# Fitting a nanobody to serine acetyltransferase

The starting design is a nanobody modelled against strands and loops of a Bacillota serine acetyltransferase.

Target: MKYDNKFKLFFKMLFRKHLIKKYNCSIGISAKVGNGLSTPHCFSIVIGKGVILGNNCTVFHNVTLGQNKDKYPIIGNNVIIYSGAKIIGNVRVGDNAIIGANAVVTKNVPKNAIVGGVPAKIIKYRGDKDGFY

Starting binder: QVKLEESGGGLVQAGRSLRLSCAASEHLDRFYKVGWFRQAPGKERESVAVIDVPLNRTSYADSVKGRFTISRDNAKKTLYLQMNSLKPEDTAVYYCAAESPLGSFKTSWGQGTQVTVSS

Predicted complex (target, then binder):
């Protein structure tokens, strides 16, 4: 994919500039974003260049997926990241996890976990039947 | 603070229908989950119908499947519960609830509306 990478890089740079100008969103050129990303409010989203984001994720506004000491988050599939959340550094977020609004995530999040707060902590886990609590 | 206000309750004969409404002070898209709960005298509060907002997926208590339908109108900030083929065992105070994705995922509750189903 050597020549394809050069061609794809040029279009990624154009697309990135379009996102910044029109939506105030930044996705790093070398970030790996899976299929089916949903951004219900595409405003002030920053996804760093080394981030891996799986399939069918939902990322709300004001979210930062950022580096710490050149290490970037690895986000699984079907993850929901609520508004204002910051996921920073060498962090793995498991499949189906939910990151609460304004949470600051600096440690790994297990699959199916719901986390919140600063620093983020496990509040509960997703289940098959939903009562709220 | 999120405010939730239920309406539409009352006395109704078995086999008839009611529609409950819940007016919210915020757009429903901002919540993790919204739903209806009920509490009969002497019983614990139980889940009736819930929407997982991000997934747009509904779930129902077994006792109401096929009879009750939860829906929402995001523009009107209103959650609905259509209750068909009502039975005396549906008699309860019905509560609207919304779970915020902020902090510890706290749930806000409405004041409740009484539904009484007579034979």
């Amino acid at each position: 994919m050597k020549y394809d990478n050069k061609f794809k890089l040029f279009f990624k740079m154009l697309f990135r500039k379009h996102l910044i100008k029109k939506y105030n969103c930044s996705i790093g050129i070398s970030a790996k974003v899976g299929n089916g990303l949903s951004t219900p409010h595409c405003f002030s989203i920053v996804i760093g260049k080394g981030v891996i984001l799986g399939n069918n994720c939902t990322v709300f506004h004001n979210v930062t997926l950022g580096q710490n000491k050149d290490k970037y988050p690895i986000i699984g599939n079907n993850v929901i990241i609520y508004s204002g959340a910051k996921i920073i550094g060498n962090v793995r977020v498991g499949d189906n996890a939910i990151i609460g609004a304004n949470a600051v995530v600096t440690k790994n999040v297990p699959k199916n976990a719901i986390v919140g707060g600063v620093p983020a902590k496990i509040i509960k886990y997703r289940g098959d039947k939903d009562g709220f609590y | 603070q999120v405010k939730l206000e239920e309406s539409g309750g009352g006395l109704v004969q078995a086999g008839r229908s009611l529609r409950l409404s819940c007016a919210a002070s915020e757009h429903l898209d901002r919540f993790y989950k919204v739903g209806w709960f009920r509490q009969a005298p002497g019983k614990e509060r139980e889940s009736v119908a819930v929407i997982d907002v991000p997934l747009n997926r509904t779930s129902y208590a077994d006792s109401v499947k096929g009879r009750f339908t939860i829906s929402r109108d995001n523009a009107k900030k209103t959650l609905y519960l259509q209750m068909n083929s009502l039975k005396p065992e549906d008699t309860a105070v019905y509560y609207c609830a919304a779970e915020s994705p902020l902090g510890s995922f706290k749930t806000s509750w409405g004041q409740g509306t009484q539904v009484t189903v007579s034979s």

All structures and outcomes here are computed estimates, not measurements. Numbering is sequential along each chain, without an antibody scheme.

Binder Y32 (CDR1) and F105 (CDR3) cover a hydrophobic patch around target I98 and I114. Binder K33, F37, V50, A97, E99 and T107 surround target F132, while binder K33, D52 and E99 form salt bridges with target D130, R126 and K124, respectively.

Every mutation is in the binder, and each mutant is compared with the parent sequence, the best design so far.

## F105→L

Problem: F105 rests against target I98, G100, I114 and I123. Does leucine improve predicted binding?

Solution: No, it makes it far worse. No reliable pose emerges, perhaps because leucine cannot span the patch as the ring does.

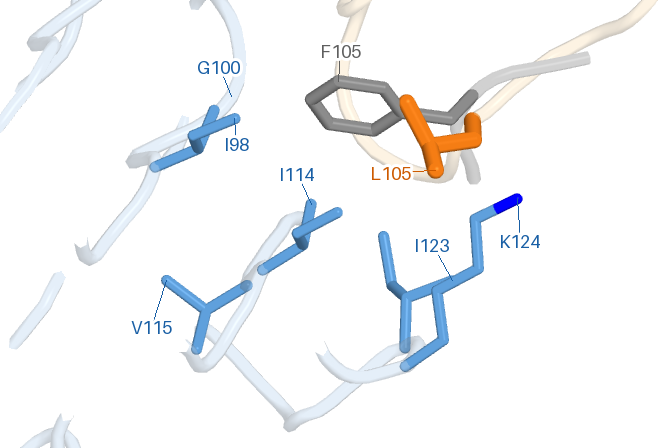
F105→L is shown near target I98, I114 and I123, with the old side chain gray, the new orange and target residues blue. The close-ups each come from a single predicted structure, whose polar contacts are dashed; a bond that most other predictions lack is treated as absent in the text.

## Y32→E

Problem: Y32 contacts target Y82, I98 and I114. Your budget covers only predicted improvements. Does glutamate qualify?

Solution: It doesn't; predicted binding falls sharply. The pose is uncertain, and burying a charge against these hydrophobic residues is probably costly.

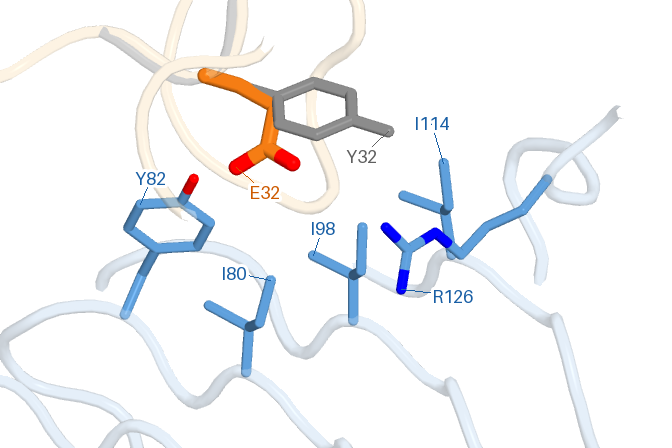
Y32→E is overlaid on the earlier pose near target Y82, I98 and I114.

## P101→W

Problem: P101 in CDR3 touches target Y82 and shares a backbone hydrogen bond with target A101. Is tryptophan a predicted gain, loss or neutral change?

Solution: A loss. The binder cannot be placed reliably; tryptophan may be too bulky, or the loop may need proline's rigidity.

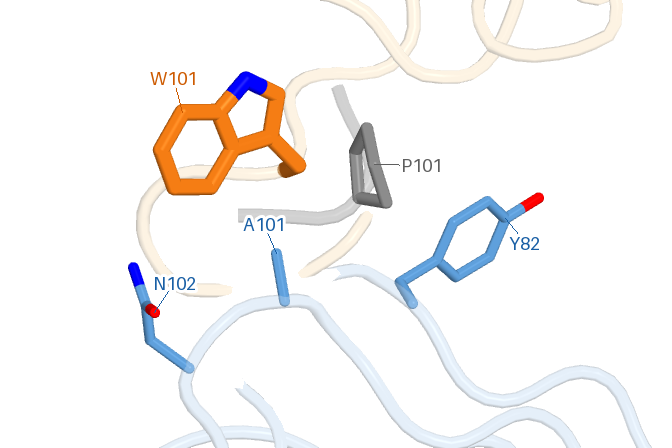
P101→W appears with target Y82 and A101.

## Y32→V + S59→G + L102→R

Problem: Y32 covers the hydrophobic patch, S59 (CDR2) grazes target D130, and L102 (CDR3) meets target A101. Is predicted binding diminished in this mutant?

Solution: Yes, diminished. With simultaneous mutations and no dependable pose, the cause remains open.

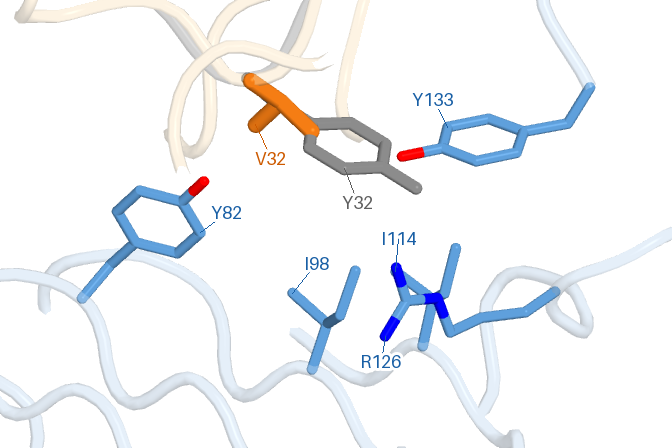
Y32→V appears with target Y82, I98 and I114.

## D52→E

Problem: D52 in CDR2 pairs with target R126 but lies near the negative target D130. Does glutamate improve predicted binding?

Solution: Yes, and this mutant becomes the parent sequence. E52 keeps the salt bridge, and its extra length probably eases repulsion from target D130. Binder L55 gains contact with target I80, while binder Y32 leaves target I114.

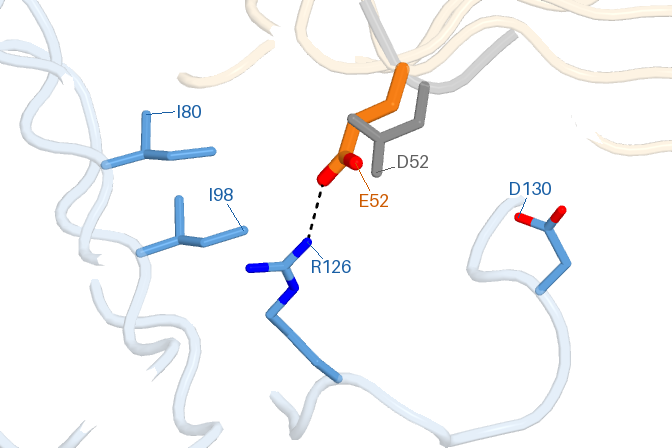
D52→E appears with target R126 and D130.

## Y32→M

Problem: Y32 now touches target Y82 and I98. Does methionine merit a budget reserved for predicted gains?

Solution: It doesn't; expected binding drops steeply. No trustworthy pose results, suggesting that a flexible hydrophobic chain cannot replace the ring.

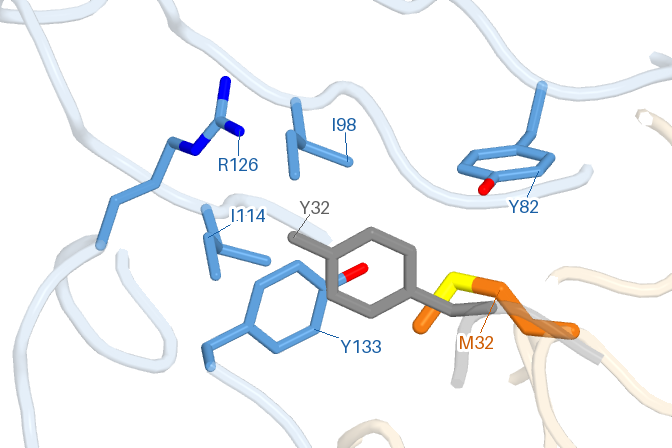
Y32→M appears with target Y82 and I98.

## Y32→F + G103→R + T107→S

Problem: Y32 meets target Y82 and I98. In CDR3, G103 skims target G116, G117 and I123, and T107 contacts target F132. Is the prediction gain, loss or neutral?

Solution: Loss. F32 keeps the ring's contacts, but R103 finds no stable partner, S107 only brushes target F132 and Y133, and binder K33 loses its salt bridge. Any of the mutations could be responsible.

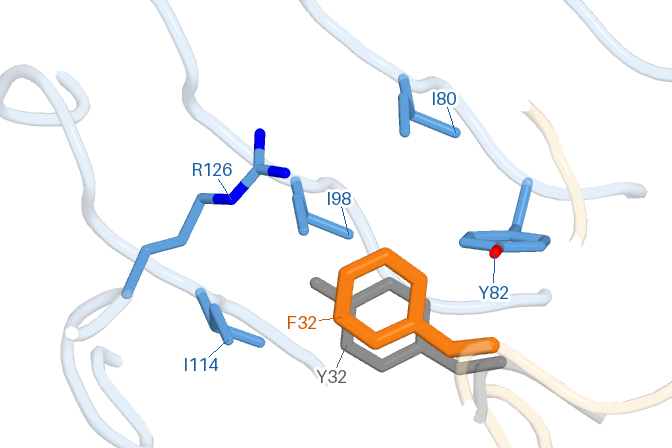
Y32→F appears with target Y82 and I98.

## L102→Y + F105→L + T107→I

Problem: These CDR3 residues contact the target's A101, hydrophobic patch and F132, respectively. Is modelled binding diminished?

Solution: Yes, greatly. The pose is unresolved. F105→L is damaging alone and may suffice to explain this.

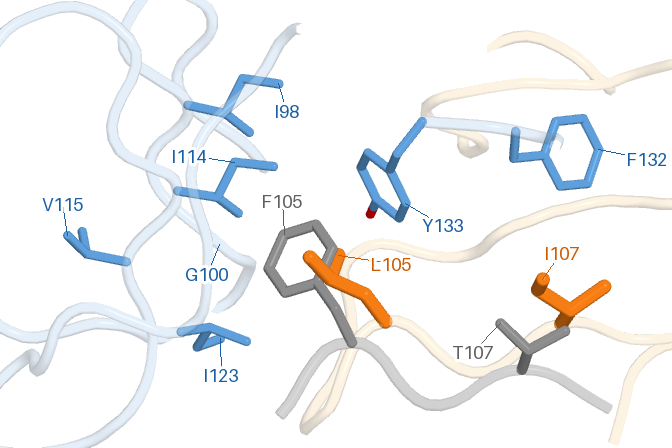
F105→L + T107→I appears with target I98, I114 and F132.

## Y32→N + E52→R + S104→A

Problem: Y32 touches target Y82 and I98, E52 pairs with target R126, and S104 (CDR3) grazes target I123. Does this combination improve predicted binding?

Solution: No, it worsens it. N32 hydrogen-bonds to target Y82 but leaves target I98, R52 faces the positive target R126, and A104 changes little. Lost packing and repulsion may both contribute.

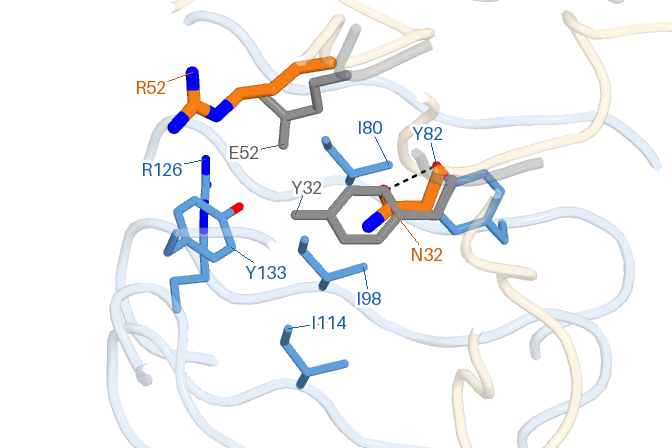
Y32→N + E52→R appears with target Y82, I98 and R126.

## S104→L

Problem: S104 scarcely reaches target I123. If only predicted gains are affordable, does leucine qualify?

Solution: It doesn't; computed binding goes down. L104 does settle against target I123, so the contacts leave the loss unexplained.

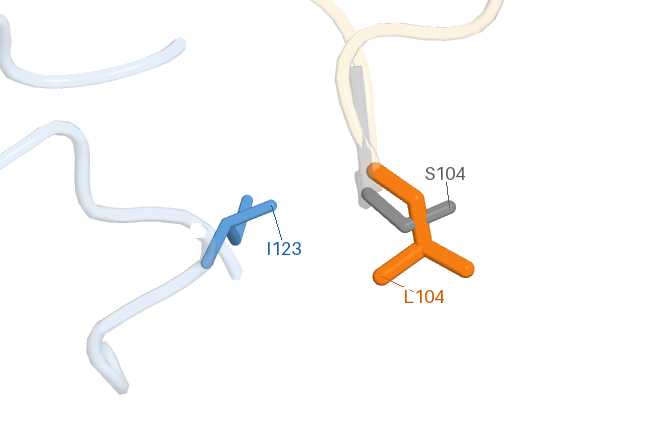
S104→L appears with target I123.

## P101→I

Problem: P101 contacts target Y82 and the backbone of target A101. Label isoleucine a predicted gain, loss or neutral change.

Solution: Loss. I101 keeps both interactions and adds packing against target A101, though binder K33 loses its salt bridge. As with tryptophan, the loop may miss proline's constraint.

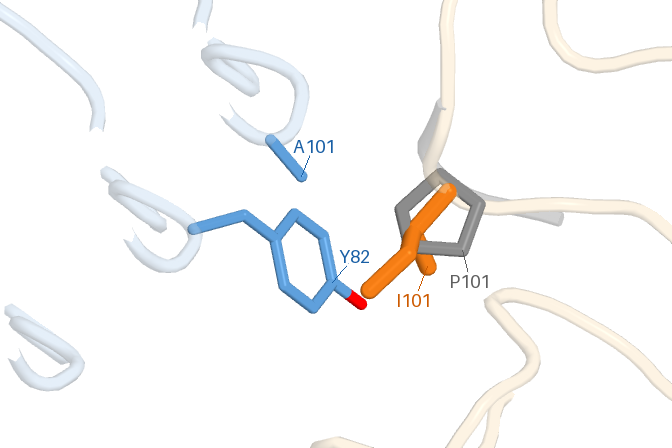
P101→I appears with target Y82 and A101.

## S104→G

Problem: S104 lightly touches target I123. Does glycine diminish predicted binding?

Solution: No, it is about the same, and the parent sequence stays. G104 still grazes target I123. Binder K33 loses its salt bridge here too, so that change need not bring a penalty.

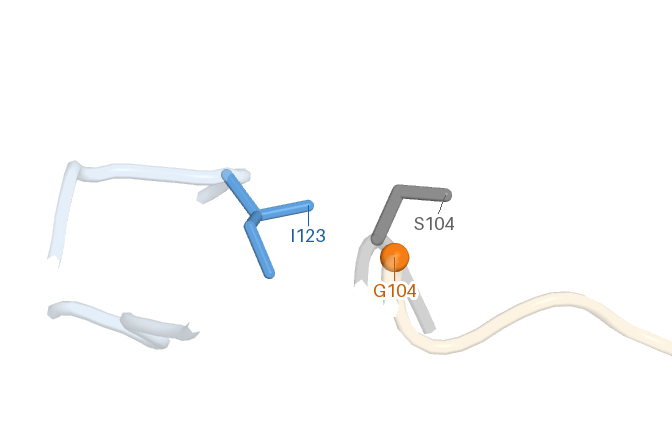
S104→G appears with target I123.

## E52→R

Problem: E52 forms a salt bridge with target R126. Does arginine alone improve predicted binding?

Solution: No, it makes it worse. R52 pairs with target D130 in place of binder K33 but sits near target R126, probably exchanging attraction for repulsion there.

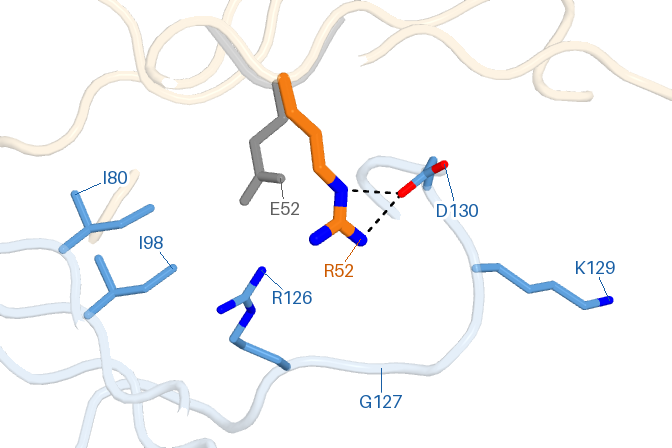
E52→R appears with target R126 and D130.

## S104→N

Problem: S104 skims target I123. Does asparagine earn a place in a budget for predicted improvements?

Solution: It doesn't; modelled binding is flat. The contact stays marginal, suggesting room for another small polar residue.

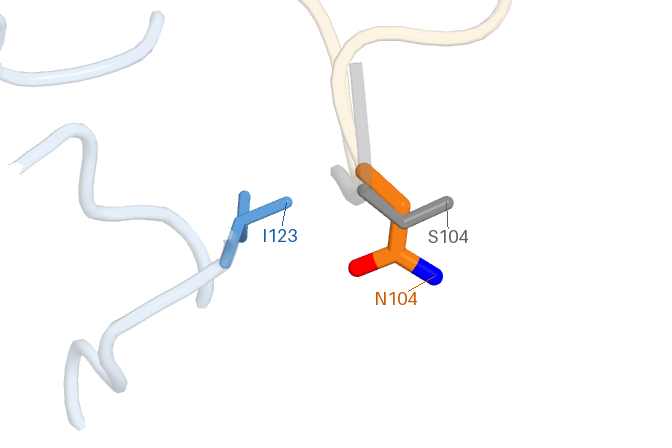
S104→N appears with target I123.

## K33→R + L102→V + S104→D

Problem: K33 (CDR1) pairs with target D130 and touches target F132, L102 meets target A101, and S104 grazes target I123. Is the prediction gain, loss or neutral?

Solution: Gain, and all three mutations enter the parent sequence. R33 keeps both partners despite nearing the positive target K124, while V102 and D104 make only glancing contact. Arginine's flat charged group may suit target F132, but no mutation is tested alone.

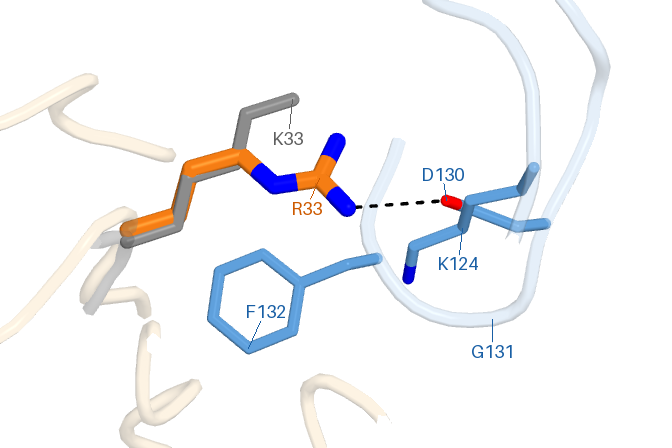
K33→R appears with target K124, D130 and F132.

## V102→D

Problem: V102 hardly touches target A101. Is predicted binding diminished with aspartate?

Solution: No, it is essentially unchanged, and valine stays. D102 also makes little contact, which probably explains why a charge is tolerated.

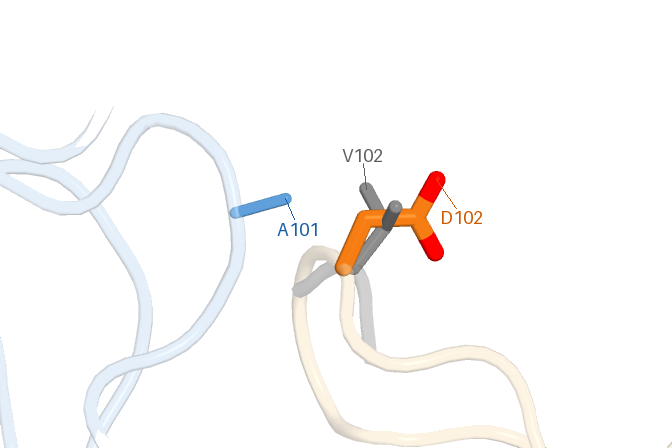
V102→D appears with target A101.

## P54→A

Problem: P54 in CDR2 rests on target I80. Does alanine improve predicted binding?

Solution: Yes, and it joins the parent sequence. A54 contacts both F60 and I80 of the target, and binder Y32 regains target I114. Removing proline's ring may let the loop settle closer.

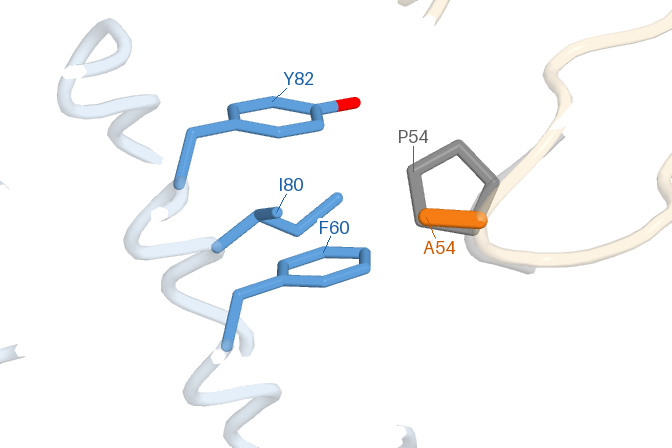
P54→A appears with target F60 and I80.

## T107→K

Problem: T107 lies against target F132. With funds only for predicted gains, does lysine qualify?

Solution: It doesn't; expected binding is level, so threonine stays. K107 keeps that contact and hydrogen-bonds to the backbone of target D130. Repulsion from target K124, or binder Y32 leaving target Y82, may offset this.

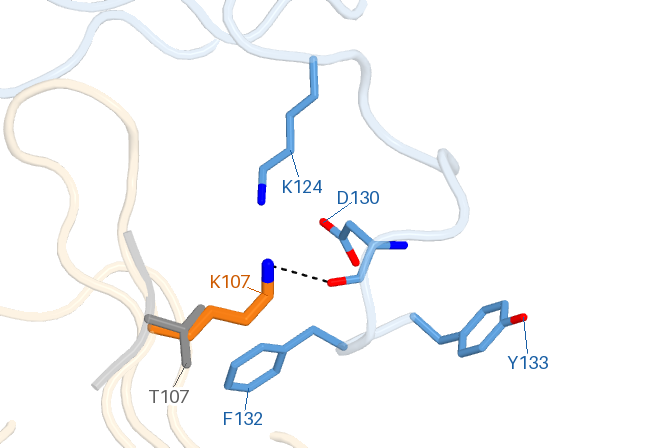
T107→K appears with target K124, D130 and F132.

## What this target wants

The best design carries K33→R + D52→E + P54→A + L102→V + S104→D and is predicted to bind far better than the start.

Final binder: QVKLEESGGGLVQAGRSLRLSCAASEHLDRFYRVGWFRQAPGKERESVAVIEVALNRTSYADSVKGRFTISRDNAKKTLYLQMNSLKPEDTAVYYCAAESPVGDFKTSWGQGTQVTVSS

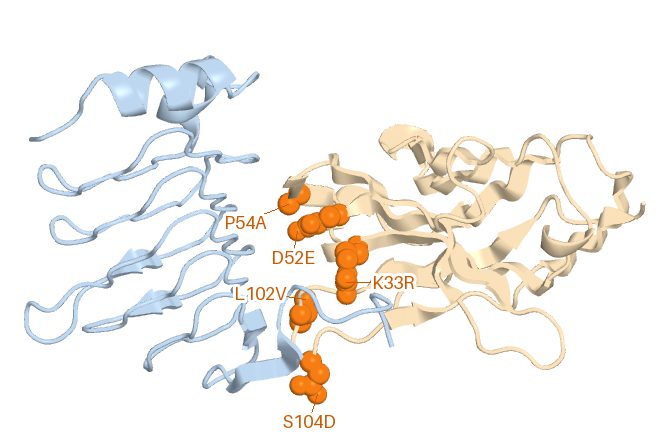
The final complex shows the target pale blue, the binder pale orange and the changed side chains as orange spheres.

The predictions favor aromatic rings on the target's hydrophobic patch, specifically binder Y32 and F105, with proline at binder position 101 beside target Y82. They favor glutamate at binder position 52 to pair with target R126, and a small alanine at 54 against target F60 and I80.

The favored design also surrounds target F132 with binder R33, F37, V50, A97, E99 and T107. Binder E99 still pairs with target K124, while binder R33 now hydrogen-bonds to the backbone of target G131 instead of bridging to target D130.

Binder positions 102 and 104 appear peripheral and tolerate small polar residues. The predictions argue against nonaromatic residues at 32 or 105, bulky replacements at 101, arginine at 52 and leucine at 104, even where these add a contact.